# Side-chain choices in an antibody against a HEPN domain-containing protein

The target is a HEPN domain-containing protein from Pseudonocardiaceae.

Target sequence, possibly one domain of the protein: MSHPLGPLAHNMTAYAIYATAQAEMRRAYALIDAGNYLGAAEEIDSAARAAEVLVIASEGVDEGRAEHWRRVVHARRRFAERARGRGRGTRVPGGGVCGSPPTARGRGR

Starting antibody Fv, numbered sequentially along each chain: VH: QITLKESGPTLVKPTQTLTLTCTFSGFSLSDDFVAISWIRQPPGKALEWLALIFSSDTKYNNPSLKSRLTVTKDTSKNQVVLTMTNMDPVDTATYYCARLAFFFSFGYWGQGTLVTVSS VL: DIQMTQSPSSLSTSVGDRVTITCRASQGINSDLAWYQQKPGKAPKLLIYEASRLQSGVASRFSGSGSGTDFTFTISSLQPEDVATYFCQQTNSLPFTFGQGTKLEIK

Computed backbone of the complex, before any changes:
Amino acid sequence: MSHPLGPLAHNMTAYAIYATAQAEMRRAYALIDAGNYLGAAEEIDSAARAAEVLVIASEGVDEGRAEHWRRVVHARRRFAERARGRGRGTRVPGGGVCGSPPTARGRGR
Amino acid sequence: QITLKESGPTLVKPTQTLTLTCTFSGFSLSDDFVAISWIRQPPGKALEWLALIFSSDTKYNNPSLKSRLTVTKDTSKNQVVLTMTNMDPVDTATYYCARLAFFFSFGYWGQGTLVTVSS
Amino acid sequence: DIQMTQSPSSLSTSVGDRVTITCRASQGINSDLAWYQQKPGKAPKLLIYEASRLQSGVASRFSGSGSGTDFTFTISSLQPEDVATYFCQQTNSLPFTFGQGTKLEIK
């Protein structure tokens, strides 16, 4: 399997952007485990913005890499939306309830 | 057809704030994969990269200019704006906006606008 | 910051001659180098990216080579419309930096 950055693996700007996003994603998982879903969404959104940079840098050189990063952008944006939904869904007006999980019910249809 | 055009004042007094606008067509900031850079060229000198802003609002500034630079975007107007504070005669240059291309090169440039800073 | 040093600073030669311009980076940049042409009164035009890849629509007489710290830009047979200043840019690390340029003239 080729490096996630492909031909950009040795470009220091691309690598720094990639490494920062990976750290943001690791922090997001830790925040989810701690019940801080809105904080997690902010980290995931930042990692999605980093992937957007990598799309631009990869276009015209390695379309497979550019398509990979486009998929990462969309996946991270959807993940951040889910995390924000959980953060709003755990609040109760006037008092707040912490730690209530969303239902485990699947998406149906 | 992709085009970029710089607009703003051509004469600025020392200590004043410069505001330049890059207006472009043939692509839009609502396109998630676009980045615009500001680059300047003092008369007879090398180009100097100033700043880069992505349609996602990710920003990078040249640290040599410290906090003097602000780059913003107006998605509805398809514009990017450079603000540079405390202008000095050394800042006299032609200012370009350019669109980022592959490998962090700049594939599309405006024609530039000369900004003169003098008393 | 990565400093880009270009040579020569100016060059005067004849139509049909081979032109060679060099660019040296103050530290290794792999192949992350672009070459630009800037004609008088106009914006730079991207000719070459990633040291040796020719941009679409650019004449085949232009070429680039090198990696690491030492890079070469070549015009195989100089044409009258090639009168311009030529710049290198390192695209490896922020802040992006440019060579001081080579002014090319025809005798």
């Amino acid at each position: 399997m080729s490096h996630p950055l492909g031909p950009l693996a040795h470009n220091m700007t691309a690598y720094a952007i990639y490494a920062t996003a990976q750290a943001e994603m690791r922090r997001a998982y830790a925040l989810i485990d701690a019940g801080n879903y809105l904080g997690a969404a902010e980290e995931i959104d930042s990692a999605a913005r980093a992937a957007e940079v990598l799309v631009i840098a990869s276009e015209g050189v390695d379309e497979g890499r550019a398509e990979h990063w486009r998929r990462v952008v969309h996946a991270r944006r959807r993940f951040a939306e889910r995390a924000r939904g959980r953060g709003r869904g755990t609040r109760v007006p006037g008092g707040g309830v912490c730690g209530s999980p969303p239902t485990a019910r699947g998406r149906g249809r | 057809q992709i085009t970029l055009k710089e607009s703003g004042p051509t004469l600025v007094k020392p200590t004043q704030t410069l505001t330049l606008t890059c207006t472009f067509s043939g692509f839009s900031l609502s396109d998630d994969f676009v980045a615009i850079s500001w680059i300047r060229q003092p008369p007879g000198k090398a180009l100097e990269w100033l700043a880069l802003i992505f349609s996602s609002d990710t920003k990078y500034n040249n640290p040599s200019l410290k906090s003097r630079l602000t780059v913003t975007k107006d998605t509805s107007k398809n514009q990017v704006v450079l603000t540079m504070t405390n202008m000095d005669p050394v800042d006299t240059a032609t200012y370009y906006c350019a669109r980022l291309a592959f490998f962090f090169s700049f594939g599309y440039w405006g024609q530039g606008t000369l900004v003169t800073v003098s008393s | 910051d990565i400093q880009m040093t270009q040579s020569p600073s100016s060059l005067s030669t004849s139509v049909g001659d081979r032109v060679t311009i060099t660019c040296r980076a103050s530290q290794g940049i792999n192949s992350d180098l672009a070459w630009y042409q800037q004609k008088p009164g106009k914006a730079p035009k991207l000719l070459i990216y990633e040291a040796s890849r020719l941009q679409s629509g650019v004449a085949s007489r232009f070429s680039g080579s090198g990696s690491g710290t030492d890079f070469t830009f070549t015009i195989s047979s100089l044409q009258p419309e090639d009168v311009a200043t030529y710049f290198c840019q390192q695209t490896n690390s922020l802040p992006f930096t440019f060579g001081q340029g080579t002014k090319l003239e025809i005798k």

All structures and binding effects described here are computed, and however plausible they seem, none has been measured.

## The heavy-chain loops

The first candidate changes heavy-chain Phe104 to Ile. Taken alone, this variant is predicted to bind far less tightly than the starting design, which remains the baseline, the best design so far. In CDR-H3, the phenylalanine ring lies against target Asn11, Thr13, Ala14, Ile17, Val53 and Ala57, bridging stretches that are far apart in sequence. With isoleucine, the antibody cannot be placed reliably on the target, so there are no new contacts to interpret. A shorter, branched side chain probably cannot cover the same surface as a broad ring.

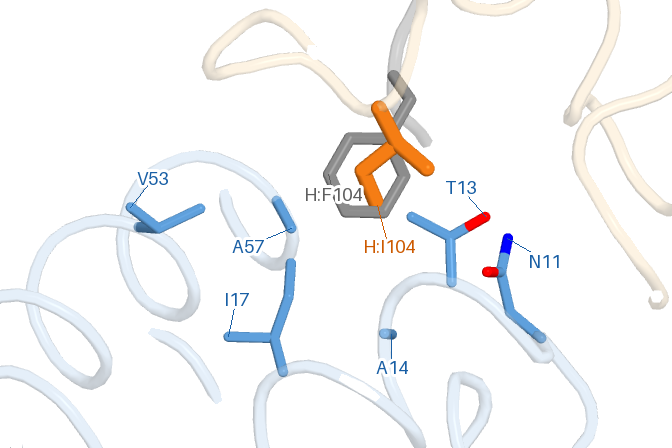
Heavy-chain Phe104 to Ile, with the old side chain in gray, the new one in orange, and target Asn11, Thr13, Ala14, Ile17, Val53 and Ala57 in blue. Throughout, dashed lines are the polar contacts of just the one model drawn; only those that persist from model to model count as bonds in the text.

The next substitution is heavy-chain Phe33 to Tyr. Its predicted effect on binding, judged against the baseline, is an improvement, and it is carried forward. Both rings in this CDR-H1 position rest against target Glu52, Val55 and Ile56, although the contact with target Arg70 is absent from this tyrosine model. Elsewhere, light-chain Tyr49 gains a hydrogen bond to the backbone of target Gly60, and heavy-chain Phe102 loses contact with target Val61. Tyrosine preserves the aromatic packing, and its hydroxyl may suit the partly polar surroundings, but no new bond from that hydroxyl explains the gain.

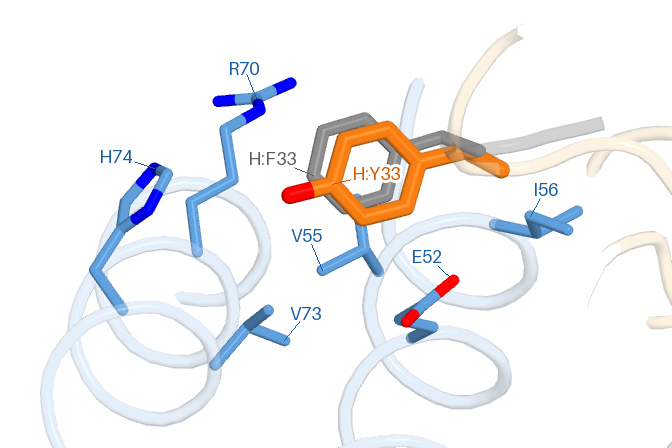
Heavy-chain Phe33 to Tyr, beside target Glu52, Val55, Ile56 and Arg70.

If heavy-chain Ser56 to Thr is tested, it is expected to come out behind the baseline, so serine stays. This CDR-H2 serine sits against target Arg49. Threonine keeps that contact and also reaches target Glu52, but heavy-chain Asp32 loses its salt bridge with target Arg77, and light-chain Arg53 no longer rests on target Val61. The extra methyl group may shift the antibody enough to cost more elsewhere than it gains locally.

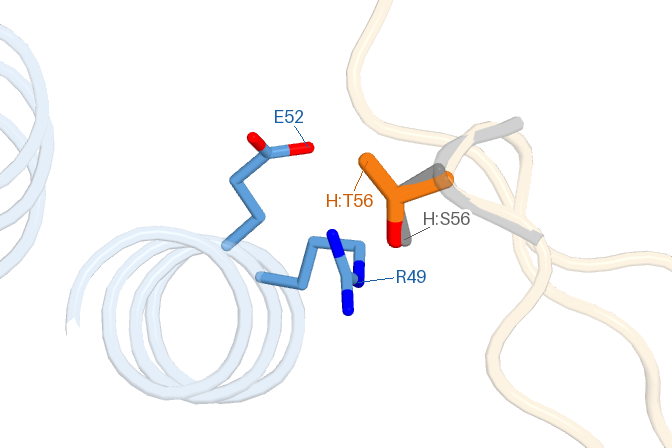
Heavy-chain Ser56 to Thr, beside target Arg49 and Glu52.

Another candidate changes heavy-chain Ser56 to Asp. On its own, it is predicted to bind less tightly than the baseline and is set aside. Aspartate still contacts target Arg49, an apparently attractive partner, but its negative charge also comes close to target Glu52. Repulsion is a likely cost. Together with the threonine result, this suggests that a small, neutral side chain fits best beside these oppositely charged residues.

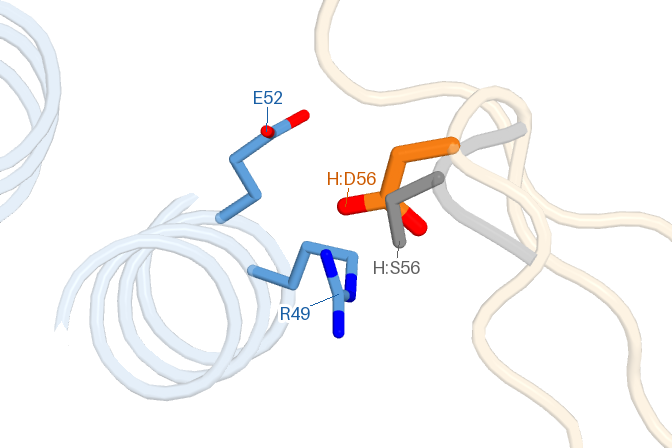
Heavy-chain Ser56 to Asp, with target Arg49 and Glu52.

For heavy-chain Phe102 to Gly, the computed effect on binding is a large improvement, and this candidate becomes the baseline. The CDR-H3 phenylalanine leans on target Glu59 and Gly60, whereas glycine only grazes target Ile56, Ala57, Glu59 and Val61. Direct contacts therefore do not explain the gain. Removing the ring may relieve crowding where the target helix gives way to a loop, or glycine may allow CDR-H3 a more favorable backbone shape. A side chain can touch the target and still be a burden.

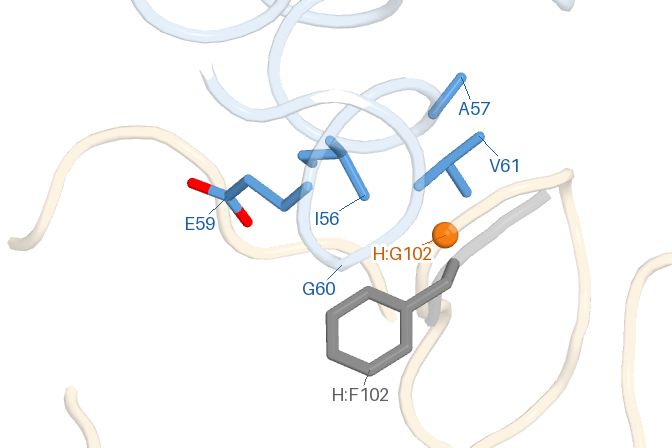
Heavy-chain Phe102 to Gly, near target Ile56, Ala57, Glu59, Gly60 and Val61.

In a test, heavy-chain Phe104 to Met would be expected to fall far behind the baseline, and it is not adopted. The baseline ring contacts target Asn11, Thr13, Ala14, Val53 and Ala57, of which methionine retains only Thr13 and Ala57. Methionine is hydrophobic, but it is also narrow and flexible, so this site appears to need a particular shape as well as nonpolar character.

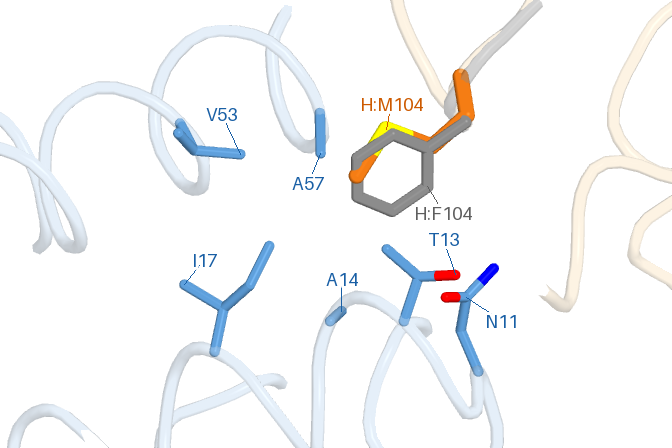
Heavy-chain Phe104 to Met, among target Asn11, Thr13, Ala14, Ile17, Val53 and Ala57.

## CDR-L2, CDR-H2 and CDR-H3

Taken alone, the light-chain Glu50 to Leu variant is predicted to bind about as tightly as the baseline, which stays unchanged. The CDR-L2 glutamate only brushes target Pro7 and Val61. Leucine makes similarly faint contact with target Val61, while light-chain Arg53 loses its packing against that residue. A more hydrophobic side chain seems to offer little when it meets so little of the target.

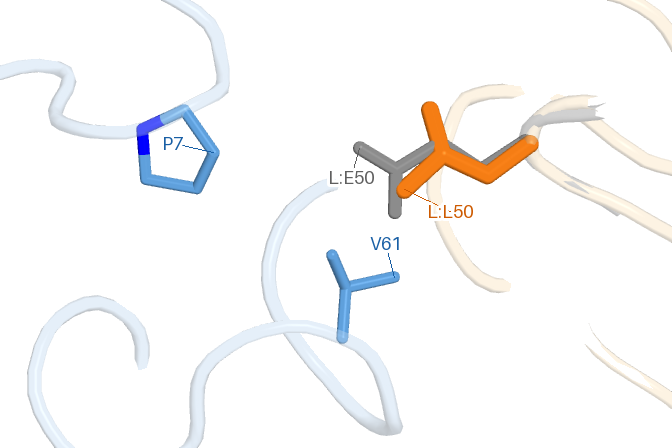
Light-chain Glu50 to Leu, near target Pro7 and Val61.

The modelled effect of heavy-chain Phe104 to His, judged against the baseline, is a large reduction in binding, so phenylalanine is retained. Where phenylalanine spans the patch around target Ala14 and Ala57, histidine holds no consistent contact. The neighboring heavy-chain Phe103 leaves target Pro7, Leu8 and Val61 for target Thr13 and Ala14, and heavy-chain Thr58 meets target Val53. The smaller, more polar ring appears to suit this largely nonpolar patch poorly, and the rearrangement around it does not compensate.

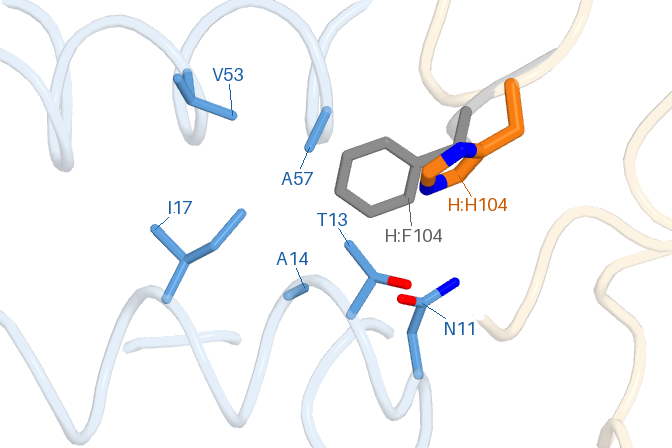
Heavy-chain Phe104 to His, with target Asn11, Thr13, Ala14, Ile17, Val53 and Ala57.

If light-chain Arg53 to Ser is tested, it is expected to come out roughly level with the baseline, and arginine stays. This CDR-L2 arginine lies against target Val61 and hydrogen-bonds to its backbone. Serine has no lasting contact with the target, while light-chain Asn30 gains packing against target His10. Either the arginine contacts are worth little or small adjustments elsewhere offset their loss.

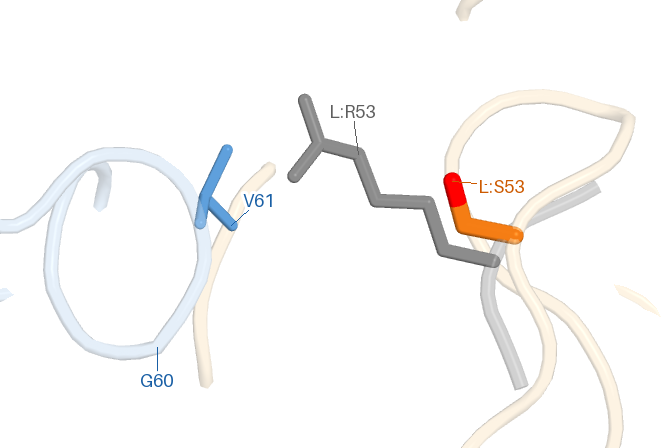
Light-chain Arg53 to Ser, beside target Gly60 and Val61.

The next candidate changes heavy-chain Phe54 to Val. By itself, it is predicted to bind about as well as the baseline and is not carried forward. The CDR-H2 ring covers target Val53 and Ile56, whereas valine only skims target Glu52 and Val53. Meanwhile, heavy-chain Ser56 gains a hydrogen bond to target Glu52, and heavy-chain Phe104 trades target Val53 for Ile17. These adjustments may make up for the missing ring.

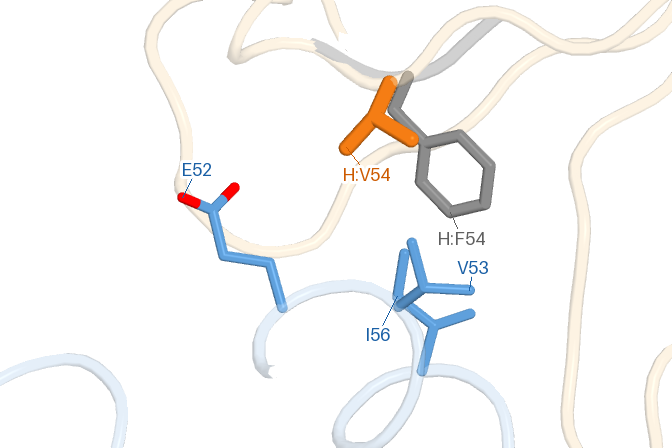
Heavy-chain Phe54 to Val, beside target Glu52, Val53 and Ile56.

For heavy-chain Gly102 to Met, the predicted effect is a large reduction in binding relative to the baseline, which keeps its glycine. Methionine replaces glycine's glancing contacts with firmer packing against target Val61, while light-chain Arg53 loses its own packing there. Both phenylalanine and methionine fare much worse than glycine at this position, supporting the inference that the loop needs either space or backbone freedom.

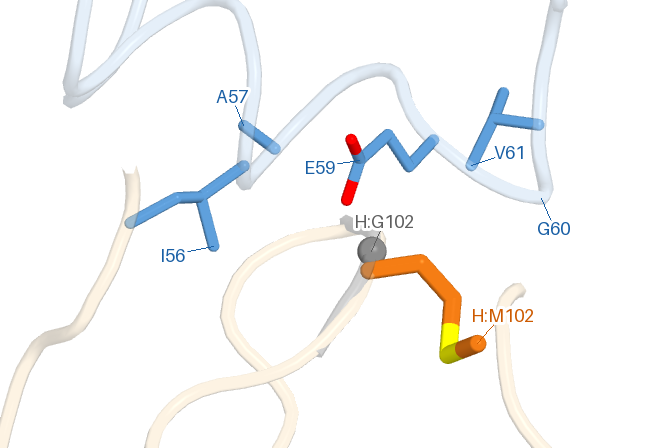
Heavy-chain Gly102 to Met, near target Ile56, Ala57, Glu59, Gly60 and Val61.

Put to a test, light-chain Arg53 to Leu is expected to finish about even with the baseline, so it is not adopted. Leucine gives up the hydrogen bond to target Val61 and touches that residue only lightly. Light-chain Asn30 again settles against target His10, and heavy-chain Tyr60 loses contact with target Ile17. Charged, small polar and hydrophobic residues all perform similarly at light-chain position 53, suggesting that it contributes little.

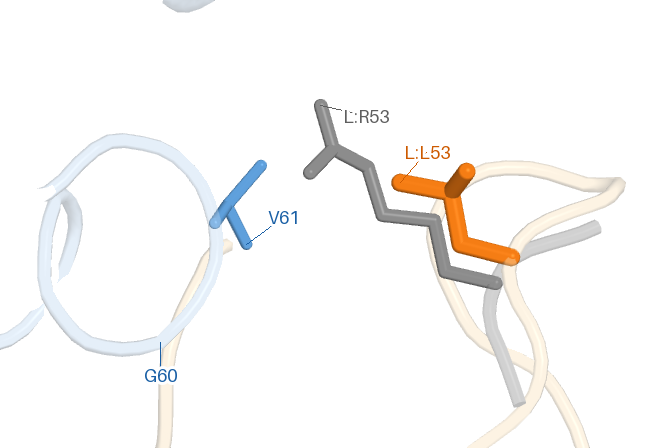
Light-chain Arg53 to Leu, with target Gly60 and Val61.

## Around target Ile56

Taken alone, heavy-chain Val34 to Ile gives a candidate predicted to bind about as tightly as the baseline, and valine stays. Both side chains at this CDR-H1 position make only marginal contact with target Ile56. The added carbon finds no new partner, which is consistent with the neutral outcome.

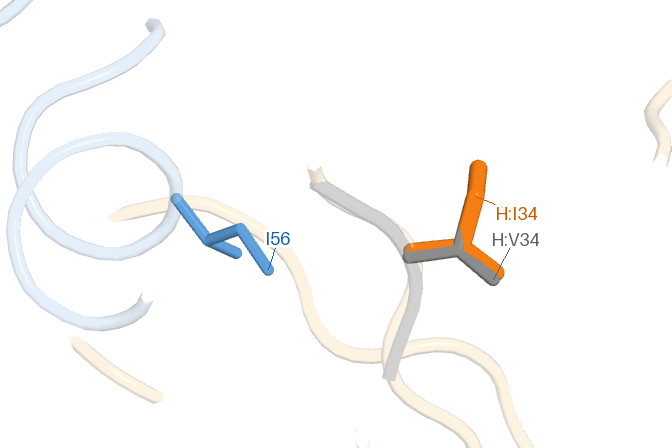
Heavy-chain Val34 to Ile, near target Ile56.

The computed effect of heavy-chain Leu100 to Phe on binding is a reduction from the baseline, so leucine is kept. Either residue at this CDR-H3 position rests against target Ile56. With the larger ring, however, heavy-chain Phe103 loses target Pro7 and heavy-chain Phe104 loses target Val53. The extra bulk probably displaces the rest of the loop without reaching any new target residue.

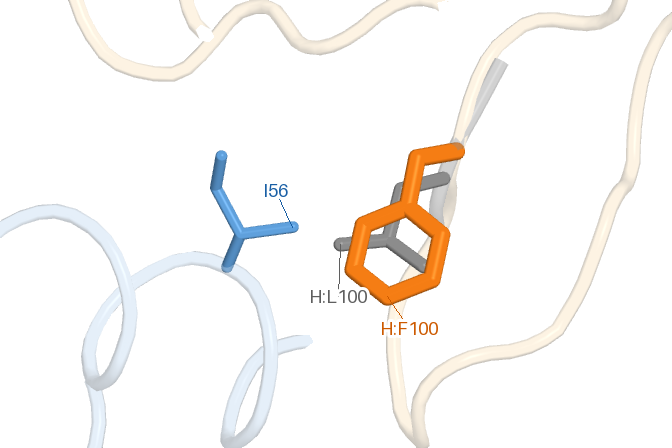
Heavy-chain Leu100 to Phe, beside target Ile56.

## CDR-H3 and CDR-L3

If heavy-chain Phe103 to Gly is tested, it is expected to come out ahead of the baseline, and it is carried forward. The ring's contacts with target Pro7, Leu8 and Val61 disappear, but the hydrogen bond between this residue's backbone and that of target Ala57 survives. Light-chain Asn30 now lies against target His10, and light-chain Glu50 against target Val61. The useful part of this position seems to be its backbone, and removing the ring may let the light chain sit closer.

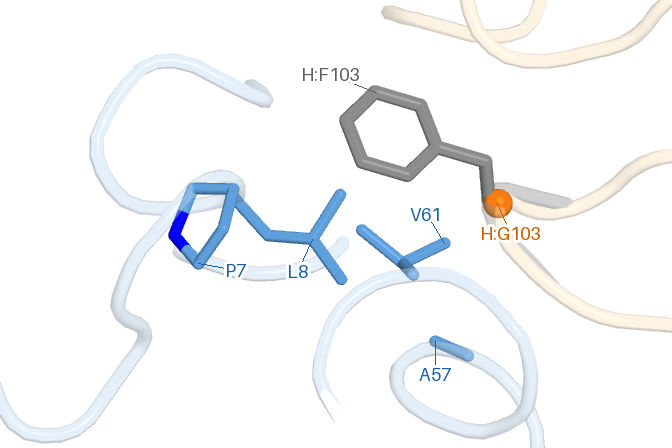
Heavy-chain Phe103 to Gly, with target Pro7, Leu8, Ala57 and Val61.

On its own, the heavy-chain Phe104 to Val variant is predicted to bind far less tightly than the new baseline and is set aside. Of the ring's partners, valine keeps only target Ala57. Heavy-chain Gly103 switches its backbone hydrogen bond from target Ala57 to Glu59, and heavy-chain Thr58 meets target Val53, suggesting that the antibody slips along the surface. Like isoleucine, methionine and histidine, valine apparently cannot stand in for a large, flat, nonpolar ring.

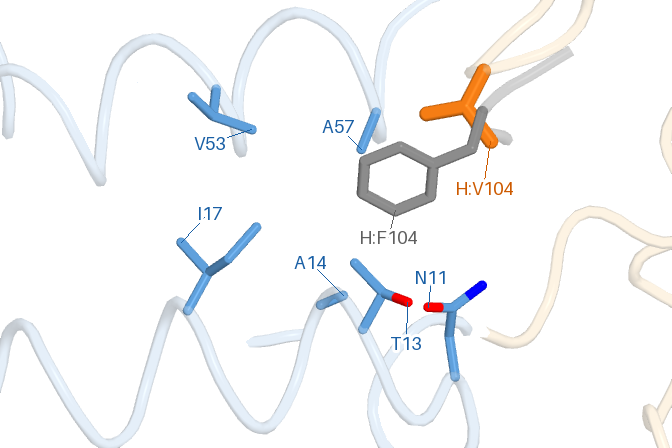
Heavy-chain Phe104 to Val, among target Asn11, Thr13, Ala14, Ile17, Val53 and Ala57.

The predicted effect of light-chain Asn92 to Asp on binding, judged against the baseline, is about neutral, and asparagine remains. In CDR-L3, both residues lie against target Met12 and form backbone hydrogen bonds with target Met12 and Thr13. The side-chain hydrogen bond moves from the backbone of target His10 to that of Met12, and light-chain Leu94 loses its backbone bond to target Thr13. The substitution is probably tolerated because the side chains are similar in shape and much of the contact runs through the main chain.

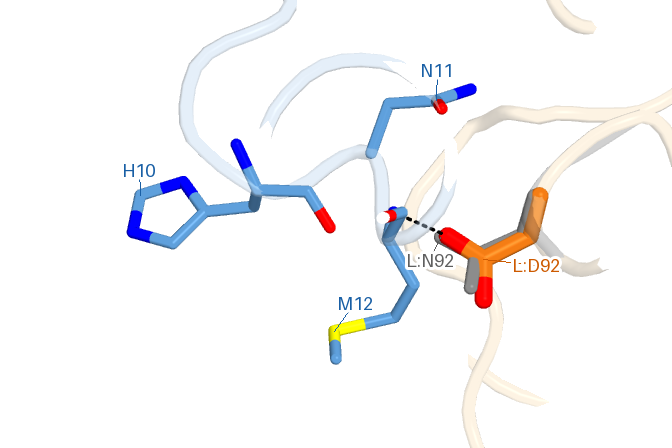
Light-chain Asn92 to Asp, beside target His10, Asn11 and Met12.

## The whole interface

The best design overall carries the heavy-chain substitutions Phe33 to Tyr, Phe102 to Gly and Phe103 to Gly. It is predicted to bind far better than the starting design, and its interface is modelled with confidence.

Its sequence is: VH: QITLKESGPTLVKPTQTLTLTCTFSGFSLSDDYVAISWIRQPPGKALEWLALIFSSDTKYNNPSLKSRLTVTKDTSKNQVVLTMTNMDPVDTATYYCARLAGGFSFGYWGQGTLVTVSS VL: DIQMTQSPSSLSTSVGDRVTITCRASQGINSDLAWYQQKPGKAPKLLIYEASRLQSGVASRFSGSGSGTDFTFTISSLQPEDVATYFCQQTNSLPFTFGQGTKLEIK

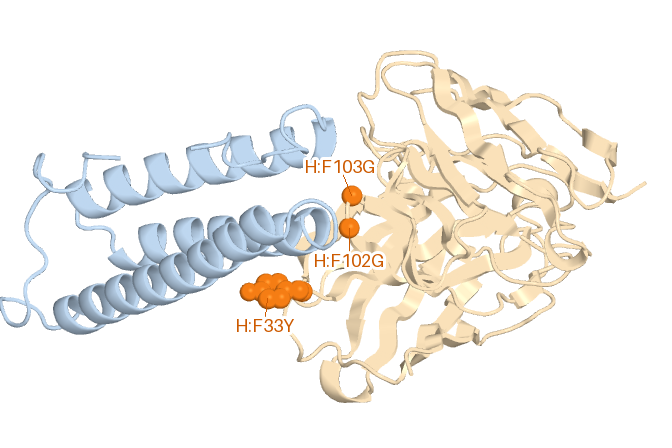
The whole final complex, with the target in pale blue, the antibody in pale orange and the side chains that differ from the start as orange spheres.

Above all, the predictions favor phenylalanine at heavy-chain position 104, bridging target Asn11, Thr13 and Ala14 on one side and Val53 and Ala57 on the other. Every aliphatic or more polar replacement tried is strongly disfavored. Just before that ring, they favor glycine at heavy-chain positions 102 and 103, with the backbone hydrogen bond to target Ala57 preserved. Bulk is best avoided there, especially at position 102.

Along the target helix bearing Arg49, Glu52 and Ile56, the predicted heavy-chain preferences are tyrosine over phenylalanine at position 33, leucine over a larger ring at position 100, and serine over a branched or acidic residue at position 56.

Light-chain Asp32, Thr91, Asn92 and Leu94 meet the target from Asn11 to Thr13 through hydrogen bonds, many from the backbone, although only position 92 is varied here. That position, light-chain positions 50 and 53, and heavy-chain positions 34 and 54 tolerate the substitutions tried without a clear predicted gain. Overall, the predictions favor a well-fitted aromatic anchor, small neighbors that leave it room, and backbone hydrogen bonds on either side.